# Editing an antibody Fv against an HTH cro/C1-type domain-containing protein

Target, an HTH cro/C1-type domain-containing protein: MVKPTRVTNSIRIIREGAGLTQAELAAQIGVTRQTLIAIEQGKYSPSLELAFQIARVFAVGLDDIFQYPADPSAKERS

Starting Fv, numbered sequentially along each chain: VH: EVQLQQSGPELVKPGASVKISCKASGYVFKKTVFNWVKQSHGKSLEWIGNIKLYDGSTSYNQKFKGKATLTVDKSSTTAYMELRSLTSEDSAVYYCTRGYEGFTGFRYWGQGTTLTVSS VL: DIVMTQSHKFMSTSVGDRVSITCKASQDISNYLAWYQQKPGQSPKLLIYSASDRYTGVPDRFTGSGSGTDFTFTISSVQAEDLAVYYCQQEYSEPYTFGGGTKLEIK

Structure prediction before any mutation:
């Protein structure tokens, strides 16, 4: 079951920067290519374990890959 | 979007040195490996060596030891190749490539730098 | 050094034909074999890595096969834009070496 997520990610950009195919990254982190495609498209967030595995492939931090957008309903308080 | 931009063509005299640059754009990270490849006019490709972005470590084809020196500037994500004691045999197109440690295939290629050594 | 031999320097074909280009290594290189396409005036482009894996964006008509010492690159239905020189390359051990290239001409 795919759950909605506000988490965004830069996995495609980072993977293409490394020159890796979707199949290669999927193999490195133990998922199917279809699962990686869904994660790249933002259809659901990976587990915390999987997120760290992705970060390790690229030797970067989680904050380099994943973002949680600011709450657009927040008003400036005076 | 990943691009490799090499410095422009060089026309030099025998005995001189030249330094060719290769600037990576787009997302570039620690495990990047730059390879350098020589292509003499209309002929096959020869691997010169590589350099790792993270620690600057190099590996050279023995044929090019003493001829080529590879360096990298992490702050500008630019790889350099210096060729010394140039002769007419060094006239060629030189390519840089960009890959990732642990993965095969030269994935991204620069546009090439033409070197002409003429007396 | 591992010598990579492409026995044919030129091959002539017609649009729609199936063409195969061979590459032989002087020693066992497992599957550490890549194929590159170089069109006139352009940089080489990776088509196949690990002997049989297509790189991103490479059409299905391009395939690679083989392991050990004998490798084959096949275009299942040649198109006009496939006019190029094709190089094999081993990445089994340094120095990484290339074959002499096979120029595919379309008659």
């Amino acid at each position: 079951m795919v759950k909605p997520t506000r988490v965004t990610n830069s996995i495609r950009i980072i993977r293409e920067g490394a020159g890796l195919t979707q199949a290669e990254l999927a193999a490195q982190i133990g998922v199917t290519r279809q699962t990686l495609i869904a994660i790249e498209q933002g259809k659901y967030s990976p587990s915390l374990e999987l997120a760290f595995q992705i970060a390790r492939v690229f030797a970067v931090g989680l904050d380099d890959i994943f973002q949680y957008p600011a709450d657009p309903s927040a008003k400036e308080r005076s | 979007e990943v691009q490799l931009q090499q410095s422009g063509p060089e026309l030099v005299k025998p005995g001189a040195s030249v330094k060719i640059s290769c600037k990576a754009s787009g997302y570039v990270f620690k495990k990047t490996v730059f390879n350098w490849v020589k292509q003499s006019h209309g002929k096959s490709l020869e691997w010169i060596g590589n350099i790792k972005l993270y620690d600057g470590s190099t590996s050279y084809n023995q044929k090019f030891k003493g001829k080529a020196t590879l360096t990298v500037d992490k702050s500008s994500t630019t790889a350099y190749m210096e060729l010394r004691s140039l002769t007419s045999e060094d006239s060629a197109v030189y390519y840089c490539t960009r890959g990732y440690e642990g993965f095969t295939g030269f994935r991204y290629w620069g546009q090439g730098t033409t070197l002409t050594v003429s007396s | 050094d591992i010598v990579m031999t492409q026995s044919h320097k030129f091959m002539s074909t017609s649009v729609g034909d199936r063409v195969s280009i061979t590459c032989k290594a002087s020693q066992d290189i497992s599957n550490y074999l890549a194929w590159y396409q170089q069109k006139p005036g352009q940089s080489p482009k990776l088509l196949i890595y690990s002997a049989s894996d297509r790189y991103t964006g490479v059409p299905d008509r391009f395939t690679g096969s083989g392991s050990g010492t004998d490798f084959t690159f096949t275009i299942s239905s040649v198109q006009a834009e496939d006019l190029a020189v094709y190089y094999c390359q081993q990445e089994y051990s340094e120095p990484y070496t290339f074959g002499g290239g096979t120029k595919l001409e379309i008659k």

All structures and outcomes here were computed predictions of the interface, and none was measured.

## CDR-H3 and its surroundings

Summary for VH T104P, in CDR-H3: a predicted improvement. Thr104 had made no steady contact with the target, and the proline only grazed target Glu24, which hardly explained the gain. Proline restricts the backbone, so it may have steadied the loop. This mutant became the incumbent, the best design so far.

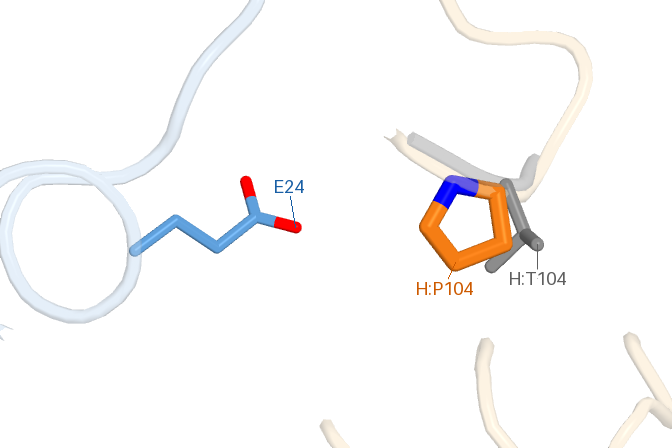
VH T104P beside target Glu24, with the old side chain gray, the new one orange and target residues blue. These views use one predicted model apiece and draw its polar contacts as dashes; only those that persist from model to model count as bonds in the text.

When VH K31R (CDR-H1) and VH Y100W (CDR-H3) were applied, predicted binding weakened sharply. Lys31 had brushed target Arg56, Val57 and Ala59. Tyr100 had rested against target Ala18, Leu20 and Phe58 and hydrogen-bonded to the Val57 backbone. The mutant could not be placed reliably. Tryptophan may have fitted that hydrophobic patch poorly, but either edit could have been responsible.

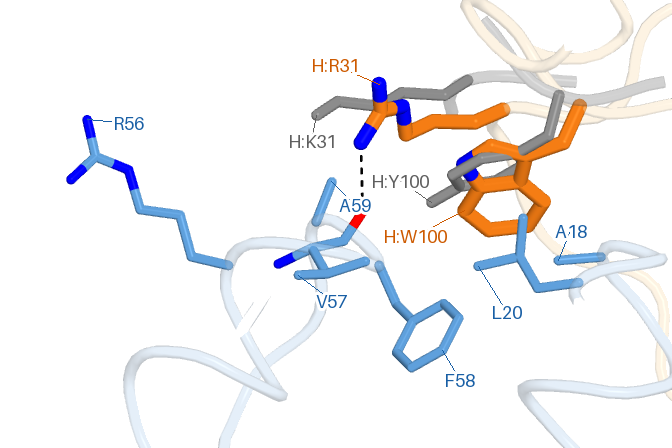
VH Y100W and K31R with target Ala18, Leu20 and Arg56 to Ala59.

Binding was evaluated for VH Y100R with the framework edit VL Y49R, which together hurt it badly in the prediction. VL Tyr49 had leaned on target Glu24 and hydrogen-bonded to it. Arginine there could in principle pair with the glutamate, but a charge at VH 100 would face nonpolar residues. No dependable complex emerged, and the incumbent stayed.

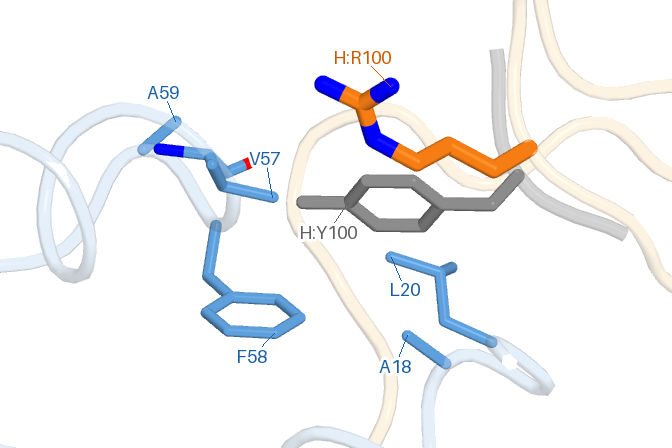
VH Y100R, laid onto the earlier design's pose, with target Ala18, Leu20 and Val57 to Ala59.

## CDR-H1 and the aromatic contacts

Next came VH Y27R, in CDR-H1, predicted to bind about as tightly as the incumbent. Tyr27 had only skimmed target Asp64, whereas arginine formed a salt bridge with it. Meanwhile VL Tyr49 lost its hydrogen bond to target Glu24, perhaps offsetting the new charge pair. The edit was not kept.

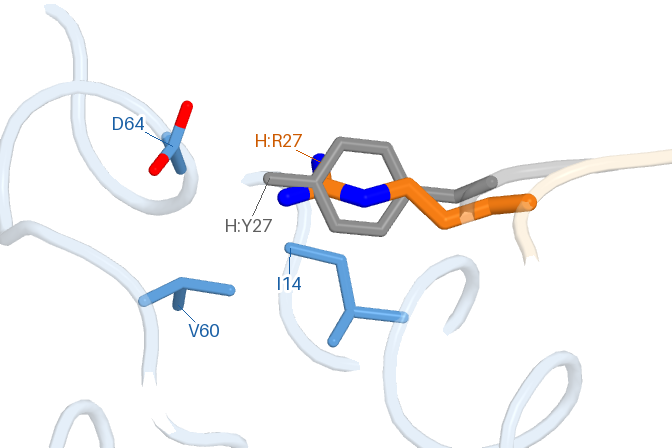
VH Y27R with target Ile14, Val60 and Asp64.

Predicted binding with VH K31S and VH Y108N worsened greatly. Tyr108, in CDR-H3, had covered target Gly19 and hydrogen-bonded to the backbone of target Glu16, while Lys31 had made only glancing contacts. The mutant's position was uncertain. Asparagine may have been too short to reach that backbone, though the edits were not separated.

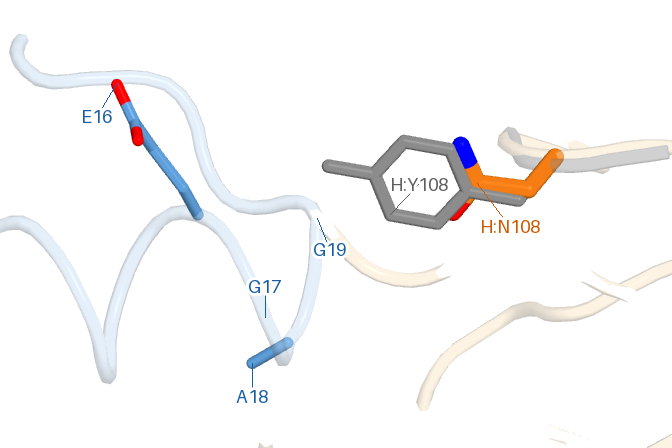
VH Y108N, laid onto the earlier design's pose, with target Glu16 to Gly19.

With VH F103L and VH Y108S, both in CDR-H3, the binder was predicted to hold the target far less firmly. Phe103 had lain across target Leu20, Glu24 and Gln28. Shrinking it along with Tyr108 plausibly removed too much contact surface, and no trustworthy arrangement was found.

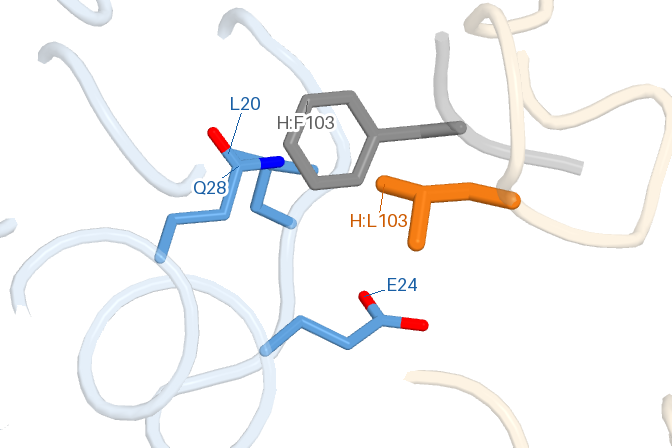
VH F103L with target Leu20, Glu24 and Gln28.

Summary for VH Y100I with VL Y32A: a neutral change in the prediction. Isoleucine sat against target Gly19 and Leu20, giving up the tyrosine's contacts with Ala18, Val57 and Phe58. VL position 32, in CDR-L1, had no steady contact in either form. VH Tyr27 gained a hydrogen bond to the target Phe58 backbone, while VH Phe29 left target Ile14 and Gly17 and VL Tyr49 stopped pressing on target Glu24. A branched hydrophobic residue thus seemed tolerable at VH 100, but neither edit was kept.

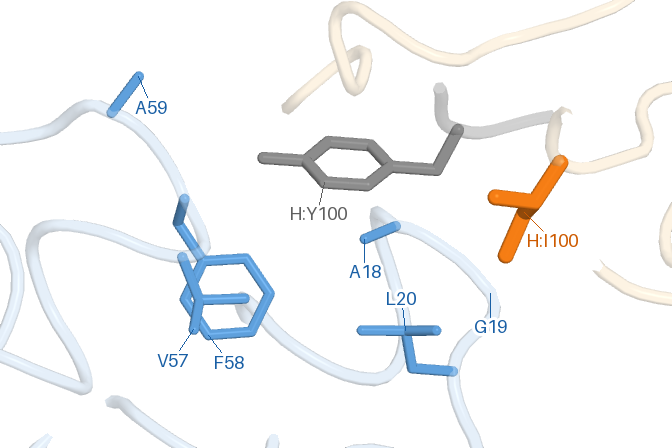
VH Y100I with target Ala18 to Leu20 and Val57 to Ala59.

When VH Y108R and VL Y49F were applied, predicted binding persisted about unchanged. Arg108 gave up the contact with target Gly19 but hydrogen-bonded to the backbones of Glu16 and Gly17, suggesting that another long hydrogen-bond donor could serve here. VL Phe49, lacking a hydroxyl, lost the bond to target Glu24 but lay against it and Thr21. The incumbent stayed.

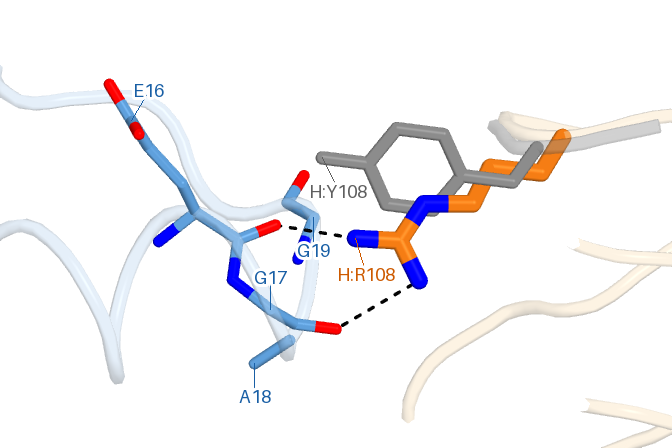
VH Y108R with target Glu16 to Gly19.

## The heavy-chain loops along the target backbone

Binding was evaluated for VH Y27W and VH F29N, both in CDR-H1, which together were predicted to help. Tryptophan spread over target Ile13, Ile14, Gly17 and Val60, where tyrosine had merely skimmed Asp64. Phe29 had covered target Ile14, Gly17, Ala18 and Phe58, whereas Asn29 hydrogen-bonded to the Phe58 backbone. The loop appeared to have moved its hydrophobic contact to position 27, freeing 29 for a polar role. VH Lys31 gained a bond to the target Val57 backbone, VH Tyr100 shifted its own from there to Phe58, and VH Phe103 left target Glu24. This mutant became the incumbent.

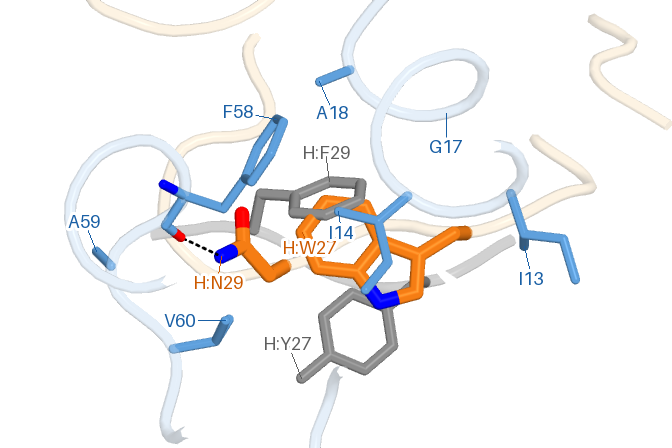
VH Y27W and F29N with target Ile13, Ile14, Gly17, Ala18 and Phe58 to Val60.

The mutant combining VH Y100N and VH Y108R was predicted to be a much looser binder than the incumbent. Tyr100 had been lying on target Ala18 and Phe58, and Tyr108 on Gly19, but no credible complex formed without them. Since Arg108 had been tolerated in another pairing, suspicion fell on the small, polar Asn100, without proof.

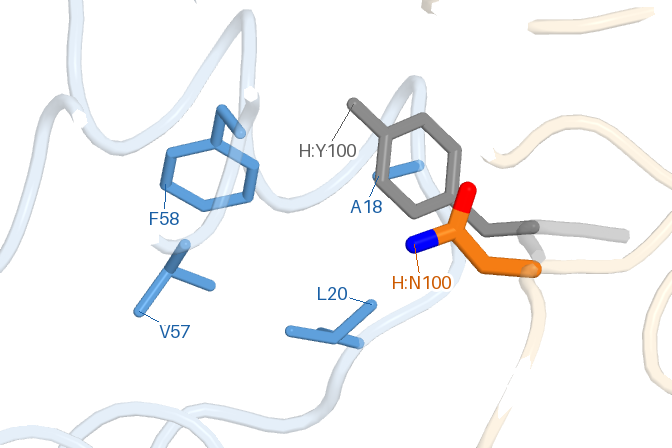
VH Y100N with target Ala18, Leu20, Val57 and Phe58.

Predicted binding with VH W27L and VH R98K worsened severely. Arg98, in CDR-H3, had hydrogen-bonded to the target Gly17 backbone. Lysine keeps the charge but lacks arginine's forked hydrogen-bonding group, and leucine offers less surface to target Ile13 and Ile14 than tryptophan. The binding geometry was unresolved, and either edit might have mattered.

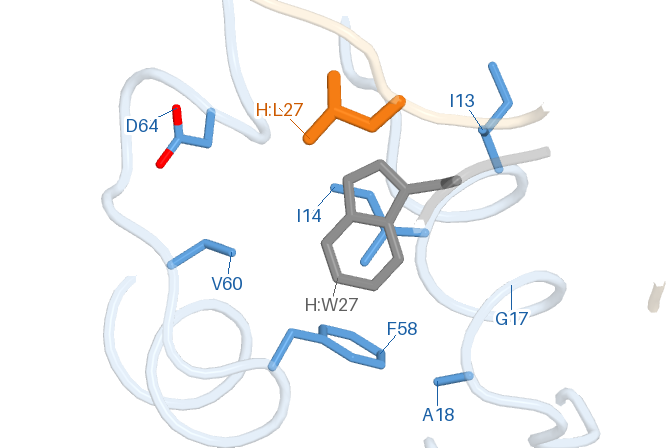
VH W27L with target Ile13, Ile14, Gly17, Ala18, Phe58, Val60 and Asp64.

With VH Y100M and VL Y49E, the binder's predicted hold was far less firm. Methionine is hydrophobic but cannot replace Tyr100's hydroxyl, and glutamate at VL 49 would put a negative charge beside target Glu24. Repulsion was a plausible cause, but the mutant could not be positioned well enough to tell.

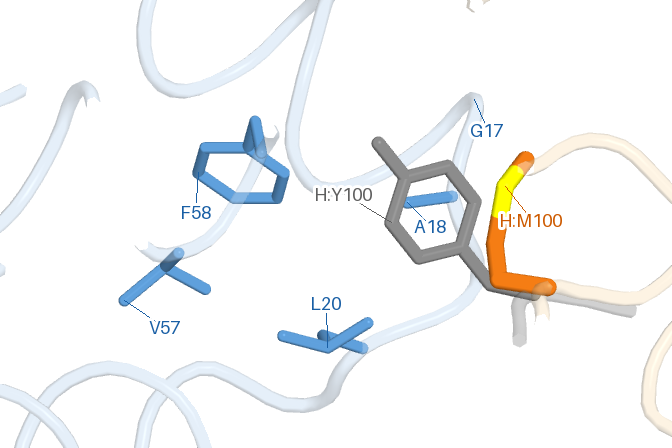
VH Y100M, laid onto the earlier design's pose, with target Gly17, Ala18, Leu20, Val57 and Phe58.

Summary for VH Y100S with VH F103L: a large predicted setback. Ser100 barely reached target Ala18 and lost Phe58, while Leu103 kept Leu20 but traded Gln28 for Gly19. VH Asn29 and Lys31 lost their bonds to the target backbone, and VH Arg107 no longer lay against target Gly19. New contacts from VH Trp27 to target Ala18 and VL Thr56 to target Thr21 apparently could not make up for the smaller side chains.

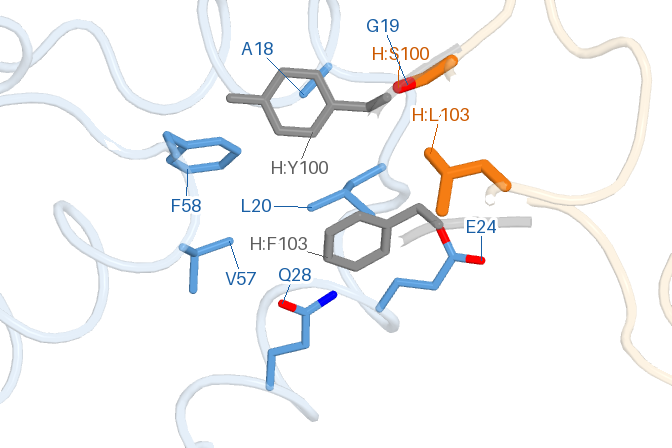
VH F103L and Y100S with target Ala18 to Leu20, Glu24, Gln28, Val57 and Phe58.

When VH R98E was applied alone, predicted binding weakened drastically. The mutant had no reliable placement, and this time the effect belonged to one position. Glutamate cannot donate arginine's hydrogen bond to the target Gly17 backbone, and its negative charge probably suited the carbonyl oxygens at that helix end poorly.

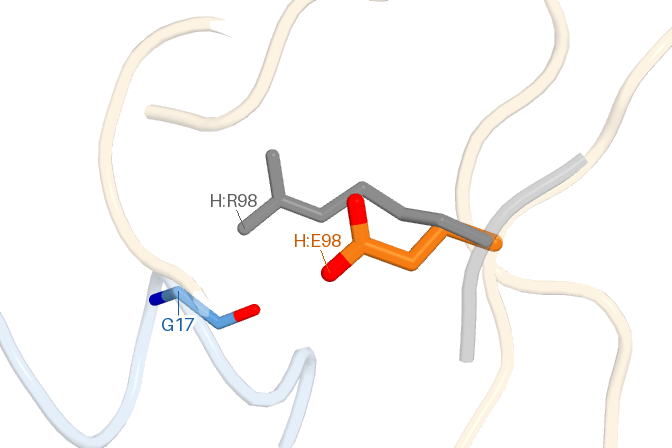
VH R98E, laid onto the earlier design's pose, with target Gly17.

Binding was evaluated for VH W27Y and VH Y54L, which together were predicted to help. The restored Tyr27 kept target Ile13 and Ile14 but released Gly17 and Val60. Position 54, in CDR-H2, made no steady contact before or after. VH Asn29 switched its backbone hydrogen bond from target Phe58 to Ile14. VH Lys31 lost its bond to target Val57, while VH Lys30 settled against target Ala59 and bonded to its backbone. This reseating of CDR-H1 may have explained the gain, though neither edit could be credited alone. The mutant became the incumbent.

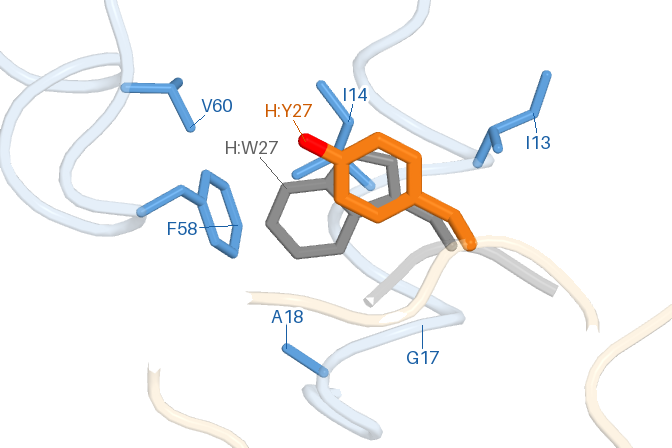
VH W27Y with target Ile13, Ile14, Gly17, Ala18, Phe58 and Val60.

## Around target Gly19 and Thr21

Next came VH Y108A with VL Y49F, predicted to make a much looser binder than the incumbent. Ala108 lost steady contact with the target, and VL Phe49 again lay on target Thr21 and Glu24 without a hydrogen bond. VH Tyr27 left target Ile13, VH Arg107 no longer lay against target Gly19, and VH Asn29 returned from target Ile14 to Phe58. VH Val2 and Phe103 picked up target Gly17 and Glu24, respectively. Phe49 had been tolerated alongside Arg108, so alanine was the likelier cause.

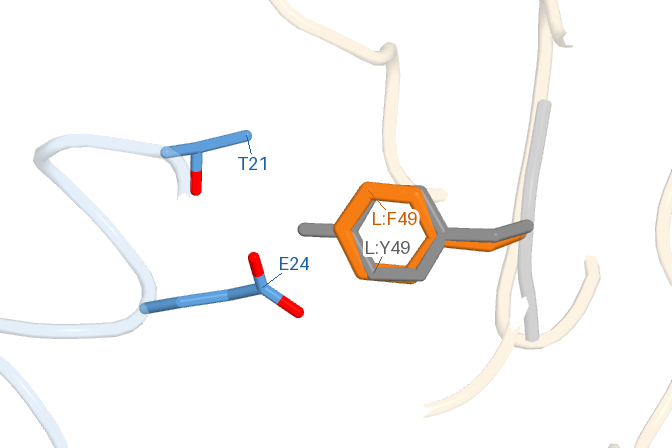
VL Y49F with target Thr21 and Glu24.

Predicted binding with VH Y108F worsened. The ring still covered target Gly19, and VH Val2 gained contact with target Gly17, but the hydrogen bond to the Glu16 backbone vanished. Because only a hydroxyl had been removed, that bond appeared to be valuable. The incumbent stayed.

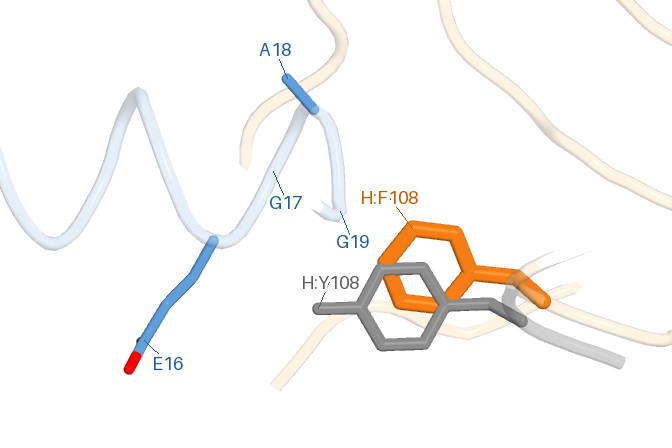
VH Y108F with target Glu16 to Gly19.

With VL Y55H, in CDR-L2, the binder was predicted to hold the target less firmly. Tyrosine had rested on target Gly19 and Thr21 and hydrogen-bonded to the Gly19 backbone. Histidine only grazed both, probably because it was too short, and the edit was dropped.

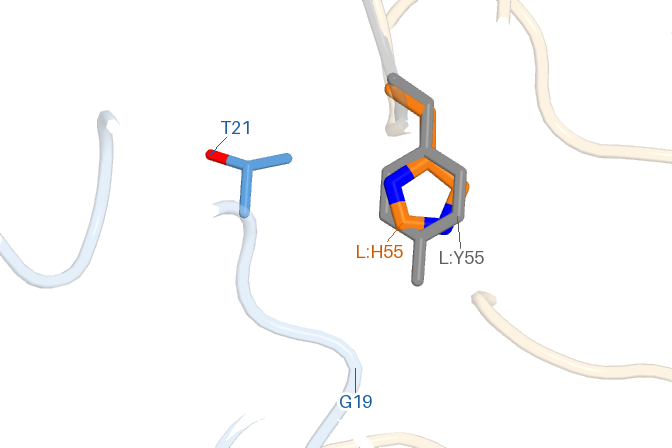
VL Y55H with target Gly19 and Thr21.

## What the target wants

The best design carried VH F29N, Y54L and T104P, with position 27 back at tyrosine. It had a confidently modelled interface and was predicted to bind far better than the starting Fv.

Its sequence: VH: EVQLQQSGPELVKPGASVKISCKASGYVNKKTVFNWVKQSHGKSLEWIGNIKLLDGSTSYNQKFKGKATLTVDKSSTTAYMELRSLTSEDSAVYYCTRGYEGFPGFRYWGQGTTLTVSS VL: DIVMTQSHKFMSTSVGDRVSITCKASQDISNYLAWYQQKPGQSPKLLIYSASDRYTGVPDRFTGSGSGTDFTFTISSVQAEDLAVYYCQQEYSEPYTFGGGTKLEIK

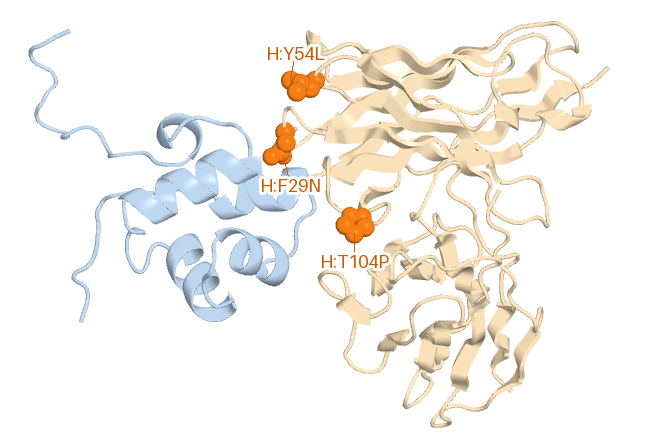
The whole final complex, with the target pale blue, the binder pale orange and side chains that differ from the start as orange spheres.

The predictions favored long hydrogen-bond donors aimed at the target backbone where a helix ends in a loop: VH Tyr108 at Glu16, VH Arg98 at Gly17, and VL Tyr55 at Gly19. Single edits supported each of these. VH Arg107, never edited, also bonded to target Gly19 and formed a salt bridge with target Glu24.

Around these, the predictions favored an aromatic residue at VH 27 over target Ile13 and Ile14, paired with a polar Asn29 and with VH Lys30 at target Ala59. They favored Tyr100 over target Ala18, Leu20 and Phe58, with isoleucine tolerated, and VH Phe103 over target Leu20 and Gln28. A ring at VL 49 suited target Glu24, and proline was preferred to threonine at VH 104.

The predictions argued against an acid at VH 98 and against losing the tyrosine hydroxyl's reach at VH 108 or VL 55. Small or charged residues at VH 100, leucine at VH 103 and charges at VL 49 also looked worth avoiding, though they were seen only in paired edits.